Side-chain variants of a nanobody directed at ribosomal protein bL25

The site on large ribosomal subunit protein bL25 from the Parcubacteria group poses a problem of mixed chemistry. Its strands and loops present carboxylates alongside lysines, histidines and nonpolar side chains, so a binder must cover the hydrophobic surface while finding partners for the polar groups it screens from water. All structures and binding effects described here are computed, and none is measured.

Target sequence: MLALEVKARDAKESADALRKQGAVPAVFYGPKDKATSIAIDALKLEHLWKEAGETTVITLKGVGEDKDTLIHDAQFHPVTGKLLHVDFYVLEKGKKVKIKIPLEFEGQAPAEKAGHIVVKVLHEVEIEVTPQELPRSLSVDLSSLTNVGDHIIVRDIKLPPSATLITHGSEIIASVKEFKEEVAEVAPAPETVIIGEEKVEGAVVEGKAAEAPGEKKTEKKQESKKEAGSK

Starting nanobody sequence: QVQLQESGGGLVQPGGSLRLSCAASGFTFDRYSMSWVRQAPGEGREWVSSIGYRGKPAYYADSVKGRFTIARDNVKNTLYLLMDSLKSDDTAVYYCARLDGLSPANRRFYWGQGTQVTVSS

Predicted starting complex, target first:
């Protein structure tokens, strides 16, 4: 059981001044707790968070009775990475909590050995679960991804006995896309496709980003891309 | 496909107002914290504002407090930045960003493509 000392704060108090003093503005709330503004030592919070990960119960001390909480949300400076604000959800005995659990991808997809691309669309899944059964992560076995078009959906994940999905079970976690090895200078693209890109693709139609690979036609013919199919 | 598309930029005179939008698709928008970041020509990116999900608190850079308001509409999957009292030094490309993950090991941002705001007299 990890613990943090916190102090009540006036919500009108300057958040920037708190941060310059080495504190992070925060709030806790829950089924029986109204939103309460607090401040926390930033270094202590970051150290504890590094140990705890996403799903460890943290006891907040110093404002009323001790409260067992989970980190429910946070805001970060997207350029420097510093914490701007943290939300703690106060757990209630006997009540399930909704929380995002990171996915751990295990194994090697046979499709990657065949030169295709595995696109990982989700890196976390939200579940409702009892605090006693909170997993640190949920495993996703990539070994079933053999052919272009194969995918793993959220429903396929093995969950703890008390857990139910909040993320829709039909959402895709990972899928196999064809990669044409070529000079491709193309590859850096984008954007797009209807579907992504980051390490992949992206998307399209007249919309935008929908870039089709050239159809070189001989036996090296690429699959055609659907046009306007919108989406 | 995860996509963030900013819009609403344009040319405006000092003292004017704009509303930027960031349309999100391909993910469950109402379960992610969001931010606005801007980049002026020849400069690094500057954080503008962030908002948690479910209407949780918003934060602003000192340079925009009192003038800008971040908001989100979880039915339309859209993030907004309402900009008032614009100054010439607000000229920049404005990006929206999605926060993935919370712990140090999992924390990452996904960025949109940006929309240009130009404030000139």
């Amino acid at each position: 059981m990890l613990a943090l000392e916190v102090k009540a704060r006036d919500a009108k108090e300057s958040a920037d001044a708190l941060r310059k003093q080495g504190a992070v503005p925060a709030v806790f709330y829950g089924p029986k707790d109204k939103a309460t503004s607090i401040a926390i030592d930033a270094l202590k919070l970051e150290h504890l968070w590094k140990e705890a990960g996403e799903t460890t119960v943290i006891t907040l001390k110093g404002v009323g009775e001790d409260k067992d909480t989970l980190i429910h949300d946070a805001q970060f400076h997207p350029v420097t990475g510093k914490l701007l604000h943290v939300d703690f959800y106060v757990l209630e005995k006997g009540k399930k909590v909704k929380i995002k659990i990171p996915l751990e991808f295990e194994g090697q997809a046979p499709a990657e050995k065949a030169g295709h691309i595995v696109v990982k669309v989700l890196h976390e899944v939200e579940i409702e679960v009892t605090p006693q059964e909170l997993p640190r992560s949920l495993s996703v076995d990539l070994s079933s991804l053999t052919n272009v078009g194969d995918h793993i959906i959220v429903r396929d994940i093995k969950l703890p006995p008390s857990a139910t999905l909040i993320t829709h079970g039909s959402e895709i976690i990972a899928s196999v896309k064809e990669f044409k090895e070529e000079v491709a200078e193309v590859a850096p693209a984008p954007e797009t496709v209807i579907i992504g890109e980051e390490k992949v693709e992206g998307a399209v139609v007249e919309g935008k980003a929908a870039e089709a690979p050239g159809e070189k036609k001989t036996e090296k013919k690429q699959e055609s891309k659907k046009e306007a199919g919108s989406k | 496909q995860v996509q963030l598309q900013e819009s609403g930029g344009g040319l405006v005179q000092p003292g004017g107002s704009l509303r930027l939008s960031c349309a999100a698709s391909g993910f469950t928008f109402d379960r992610y914290s969001m931010s606005w970041v801007r980049q002026a020509p020849g400069e690094g990116r500057e954080w503008v504002s962030s908002i948690g999900y479910r209407g949780k608190p918003a934060y602003y850079a000192d340079s925009v407090k009192g003038r800008f308001t971040i908001a989100r509409d979880n039915v339309k999957n859209t993030l907004y930045l309402l900009m008032d009292s614009l100054k010439s030094d607000d000229t920049a490309v404005y990006y929206c960003a999605r926060l993935d993950g919370l712990s140090p090991a999992n924390r990452r941002f996904y960025w949109g493509q940006g929309t240009q705001v130009t404030v000139s007299s």

Residues are numbered sequentially along each chain, not by an antibody scheme. Each variant is made from, and compared with, the incumbent, the best binder up to that point.

(1) With S33L and G101N, predicted binding worsens greatly. In the incumbent, CDR1 Ser33 hydrogen-bonds to target Asp73, and CDR3 Gly101 grazes target Glu54 and Glu124. The variant has no reliable pose. Leucine cannot supply the serine's hydrogen bond, and either larger residue may crowd the interface.

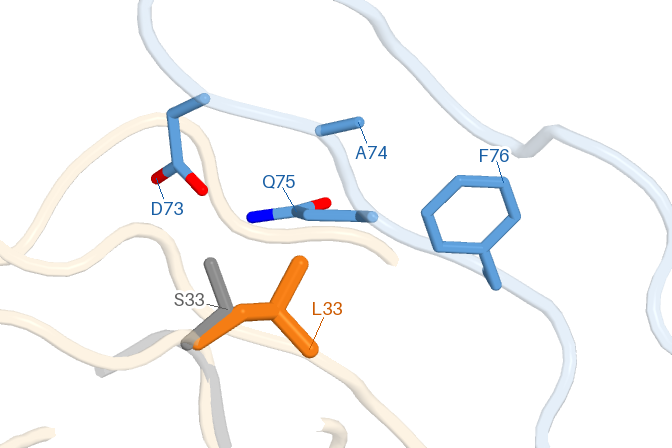
S33L overlaid on the earlier pose, with the old side chain gray, the new one orange and target Asp73, Ala74, Gln75 and Phe76 blue. Only one of the repeated predictions is pictured each time, with dashes for its possible hydrogen bonds; a bond that most other predictions lack is treated as absent in the text.

(2) For G52N with G101R, the computed consequence is a loss in complex formation. CDR2 Gly52 originally lies just within reach of target Asp73 and Gln75. Arginine at binder position 101 might seem suited to the nearby target glutamates, but the variant cannot be placed with confidence. One or both glycine sites may lack room for a side chain.

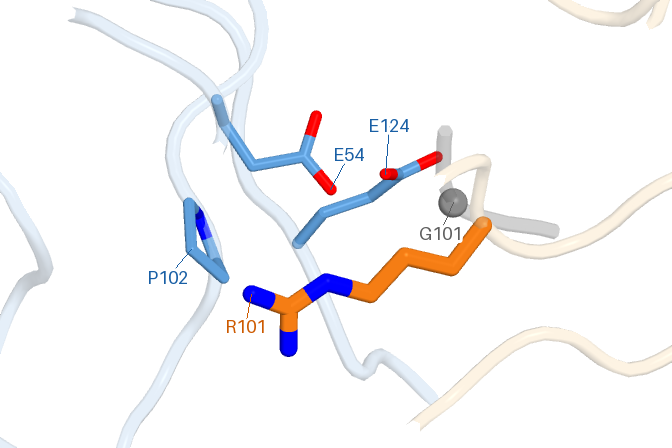
G101R overlaid on the earlier pose, near target Glu54, Pro102 and Glu124.

(3) Carrying S33R and S103D, the nanobody is predicted to bind far less readily. Binder Ser103 previously rests against target Trp49 and Gly53 and hydrogen-bonds to Glu54. No dependable pose emerges, but aspartate could repel that glutamate, and arginine may be too long to replace serine beside target Asp73.

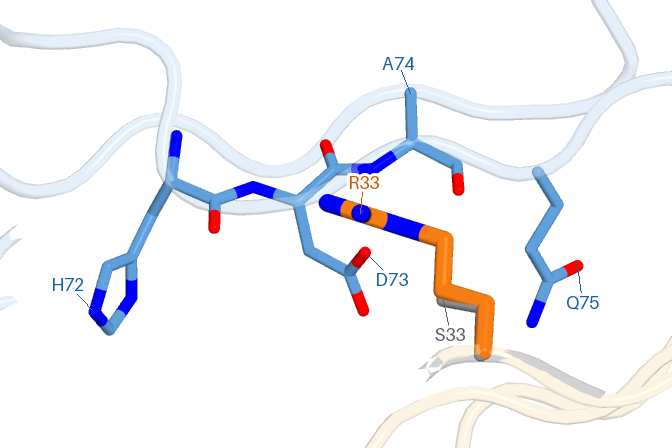
S33R overlaid on the earlier pose, near target His72, Asp73, Ala74 and Gln75.

(4) Following T28K and P104K, predicted affinity increases greatly. Binder Thr28 hydrogen-bonds to target Glu171, whereas Lys28 lies along target Ile166 and His168 and bonds to the Ile166 backbone. Binder Lys104 gives up the proline's packing against target Trp49 and Lys50 and only brushes Glu54. The pose shifts, bringing binder Tyr53 to target His72 and binder Arg54 to target Tyr29. This reseating may underlie the gain, although neither edit is isolated. Both are carried forward.

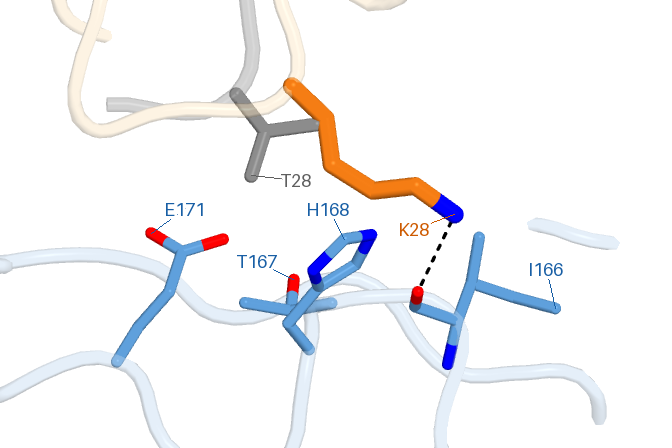
T28K beside target Ile166, Thr167, His168 and Glu171.

(5) With I51Y and R108Y, modelled binding worsens sharply. Binder Arg108 loses its hydrogen bond and packing with target His123, and binder Ile51 its marginal contact with target Gln75. Neither tyrosine finds a lasting partner. The nanobody also moves, breaking the bond from its Ser33 to the target Ala74 backbone, so the cost may extend beyond the edited sites.

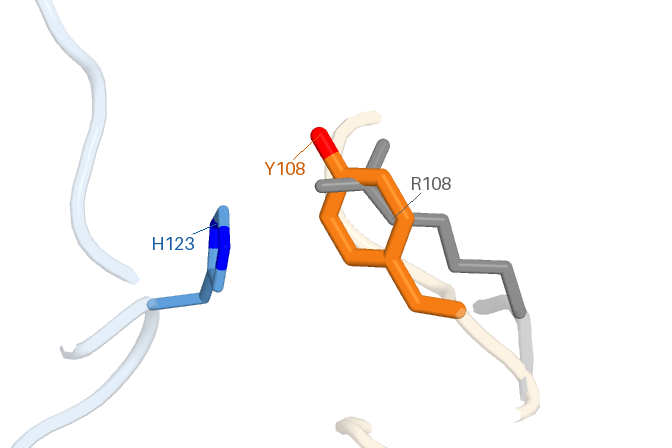
R108Y shown with target His123.

(6) F27T with S103H makes essentially no difference to predicted complex formation. Binder position 27 only skims target Glu171 with either side chain. Binder His103 gains a backbone hydrogen bond to target Glu54, while binder Lys28 leaves target His168. These small changes may offset each other, and the incumbent is retained.

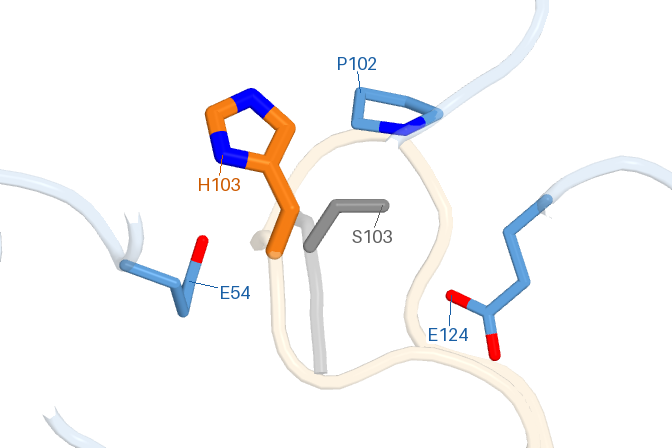
S103H near target Glu54, Pro102 and Glu124.

(7) Bearing G52D and R54T, the nanobody is expected to bind much less readily. Its Arg54 originally lies against target Tyr29 and forms a salt bridge with Asp87. The variant's pose is uncertain, but removing a cation and adding a carboxylate near target Asp73 plausibly mismatches CDR2 with this acidic surface.

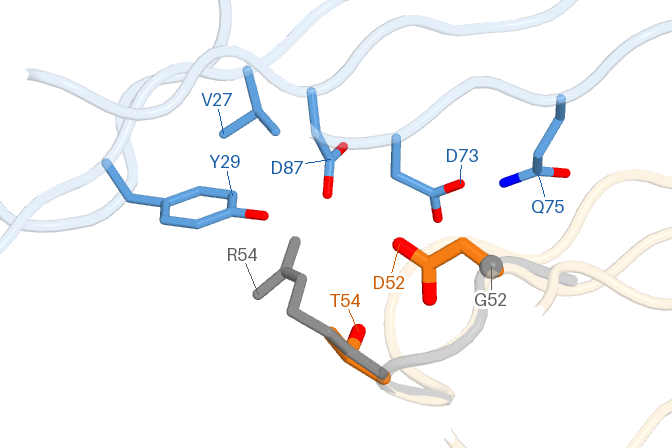
R54T and G52D overlaid on the earlier pose, near target Tyr29, Asp73, Gln75 and Asp87.

(8) After K28T and P57V, computed affinity decreases greatly. Binder Thr28 exchanges the lysine's contacts for a hydrogen bond to target Glu171. Binder Pro57 packs against target His85 and makes a backbone hydrogen bond to Gln75, and valine keeps neither. In the altered pose, binder Tyr53 also loses contacts with target His72 and Asp73, suggesting that CDR2 is less well seated.

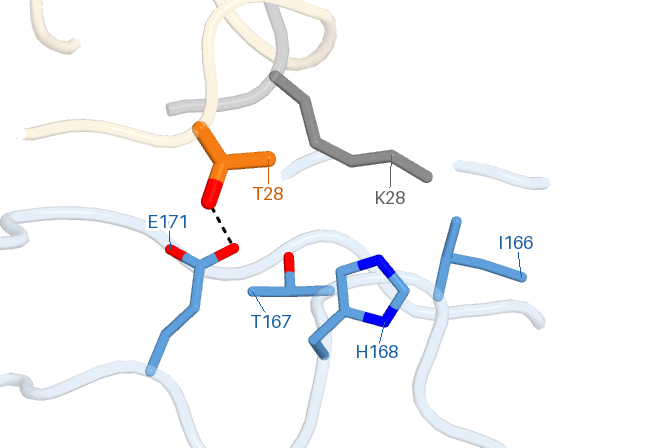
K28T beside target Ile166, Thr167, His168 and Glu171.

(9) With S50G and G101T, predicted binding becomes far worse. Binder Thr101 gains a hydrogen bond to target Glu124, while Gly50 retains only a faint contact with target Gln75. The nanobody shifts, and its Lys28, Arg31 and Ser33 each lose an interaction. The new bonding apparently fails to repay that disturbance of CDR1.

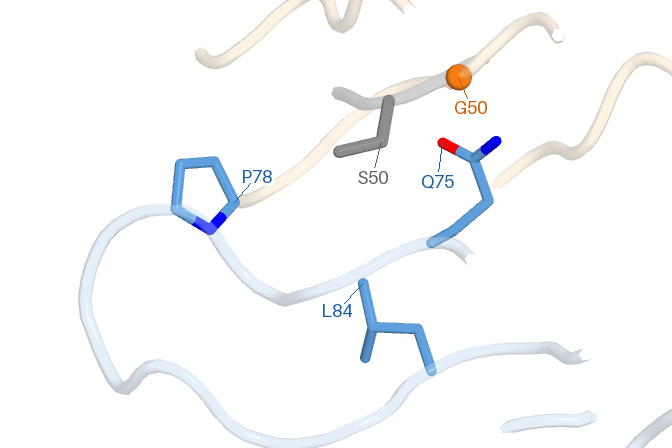
S50G near target Gln75, Pro78 and Leu84.

(10) K28Q with R31E brings a predicted loss in complex formation. Binder Gln28 holds no stable contact in place of the lysine's. Binder Arg31 forms a salt bridge with target Glu126 and a backbone hydrogen bond to Lys100, whereas its replacement puts a negative charge beside Glu126. Turning attraction into repulsion probably contributes.

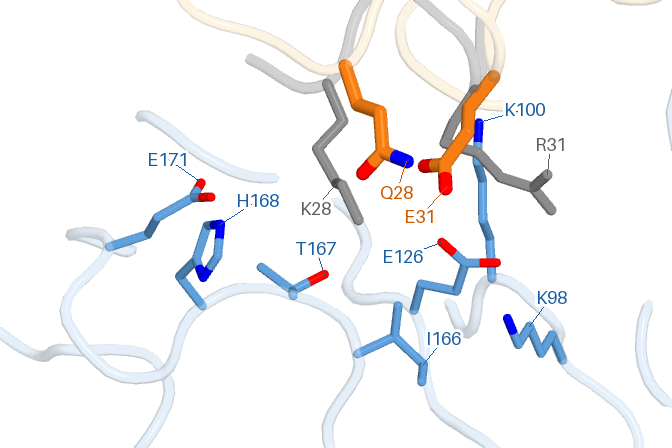
R31E and K28Q with target Lys98, Lys100, Glu126, Ile166 and His168.

(11) Carrying K28T and N106R, the nanobody is predicted to bind more readily. Binder Asn106 simply rests on target His123, but Arg106 forms salt bridges with target Glu54 and Glu124, packs against Pro102 and bonds to the His123 backbone. In the adjusted pose, binder Thr28 contacts target Thr167 and hydrogen-bonds to Glu171 and the His168 backbone. A long cation spanning these carboxylates is a plausible source of the gain, though the threonine may share in it. Both edits pass into the new incumbent.

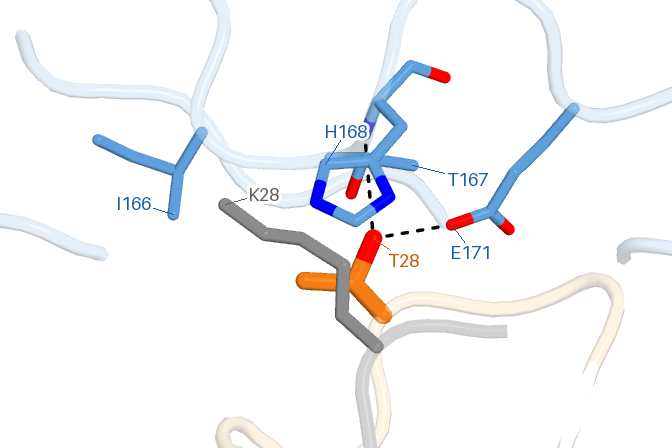
K28T with target Ile166, Thr167, His168 and Glu171.

(12) Following S50Q and L102W, modelled affinity falls steeply. Binder Leu102 fits among target Trp49, Glu54 and Ile71, while binder Ser50 lightly borders target Gln75, Phe76, Pro78 and Leu84. Both replacements are larger and may overfill these spaces, but there is no trustworthy pose to confirm it.

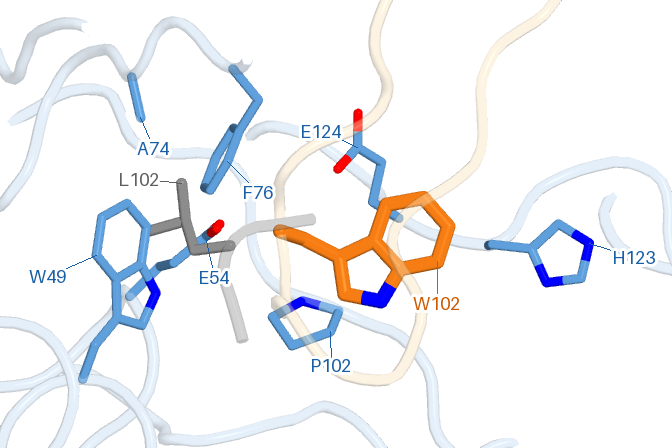
L102W with surrounding target residues, including Trp49, Glu54, Ala74 and Phe76.

(13) With R31S and R54Y, predicted binding worsens. Binder Ser31 still hydrogen-bonds to target Lys100 and Glu126, and binder Tyr54 lies against target Tyr29 and His72 in a shifted pose. The salt bridges to target Glu126 and Asp87 are gone, however, which suggests that neutral contacts only partly replace the charged ones.

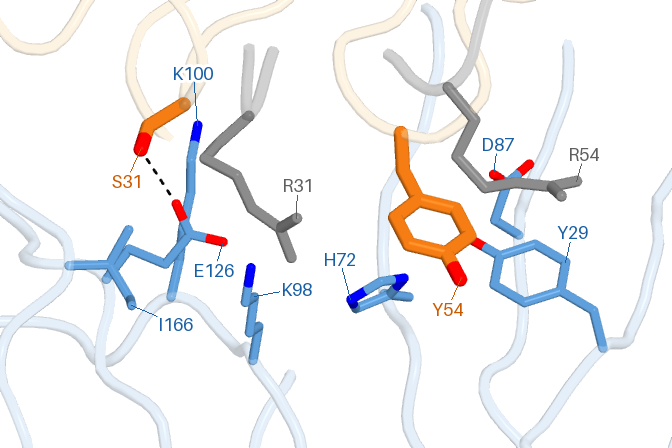
R31S and R54Y with target Tyr29, His72, Asp87, Lys100 and Glu126.

(14) For T28Y with I51N, the computed result is a large loss in complex formation. Binder Tyr28 packs against target His168 and Glu171 without the threonine's hydrogen bonds, and binder Asn51 lacks the isoleucine's backbone bond to target Gln75. As the pose changes, binder Arg31 switches from target Glu126 to Glu171. The new contacts seem a poor substitute for the original polar network.

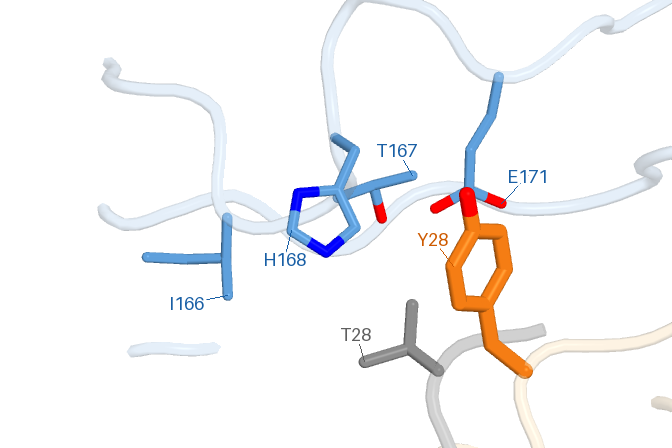
T28Y beside target Ile166, Thr167, His168 and Glu171.

(15) Bearing I51V and R54N, the nanobody is expected to bind far less readily. Its Val51 loses the backbone bond to target Gln75, and its Asn54 keeps none of the arginine's interactions with target Tyr29 and Asp87. Asparagine is uncharged and probably too short for that role. The pose also moves, separating binder Leu102 from target Trp49.

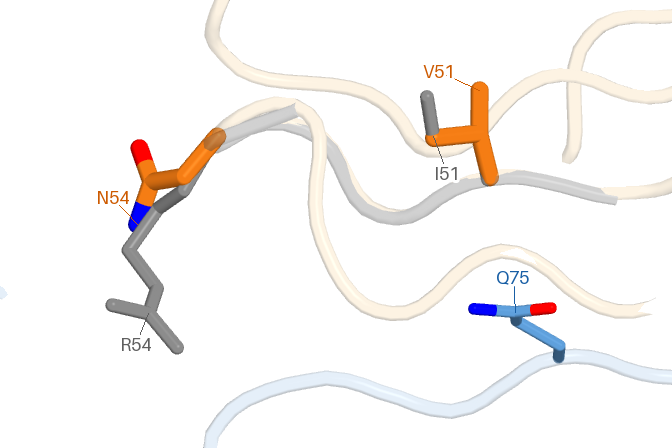
R54N and I51V with target Gln75, the earlier binder overlaid on the new pose.

(16) After K56G and P57V, predicted affinity decreases greatly. Binder position 56 has no persistent contact before or after, while Val57 again lacks the proline's hold on target Gln75 and His85. Binder Ser33 and Tyr53 lose hydrogen bonds as the pose shifts. Adding glycine and removing proline may leave CDR2 too flexible.

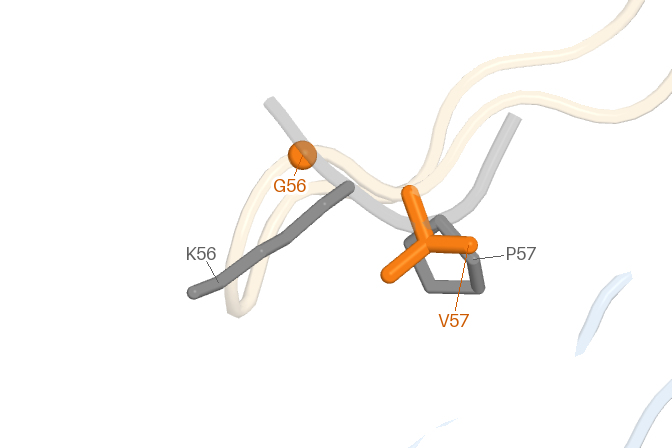
P57V and K56G, with the earlier binder overlaid on the new pose and no target residue close enough to draw.

Variant 11 is the best design overall, with a confidently modelled interface and far better predicted binding than the start. It carries P104K and N106R, binder position 28 having returned to threonine.

Final nanobody sequence: QVQLQESGGGLVQPGGSLRLSCAASGFTFDRYSMSWVRQAPGEGREWVSSIGYRGKPAYYADSVKGRFTIARDNVKNTLYLLMDSLKSDDTAVYYCARLDGLSKARRRFYWGQGTQVTVSS

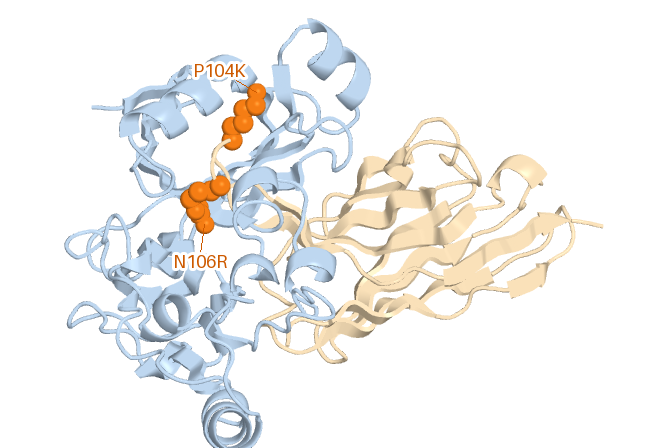
The final complex, with the target pale blue, the binder pale orange and the side chains changed by P104K and N106R as orange spheres.

The predictions favor long cations facing the target's carboxylates: binder Arg31 at target Glu126, Arg54 at target Asp87, and Arg106 between target Glu54 and Glu124. Nonpolar contact comes from binder Leu102 beside target Trp49, and from the unedited binder residues Val37, Trp47, Leu99, Phe109 and Trp111 around target Phe76 and Pro78. Small hydroxyl side chains at binder positions 28 and 33 supply hydrogen bonds to target Glu171 and the Ala74 backbone, while binder Ile51 and Pro57 appear to hold CDR2 against target Gln75. Binder Lys104 belongs to the favored combination, although direct contacts do not explain its role.

Because every variant pairs its edits, the advice for single positions remains an inference. On that basis, the predictions favor keeping binder Gly52, Gly101 and Ser50, and avoiding extra bulk at positions 33 and 102, neutral or acidic replacements for Arg31 and Arg54, and substitutions of Ile51 or Pro57.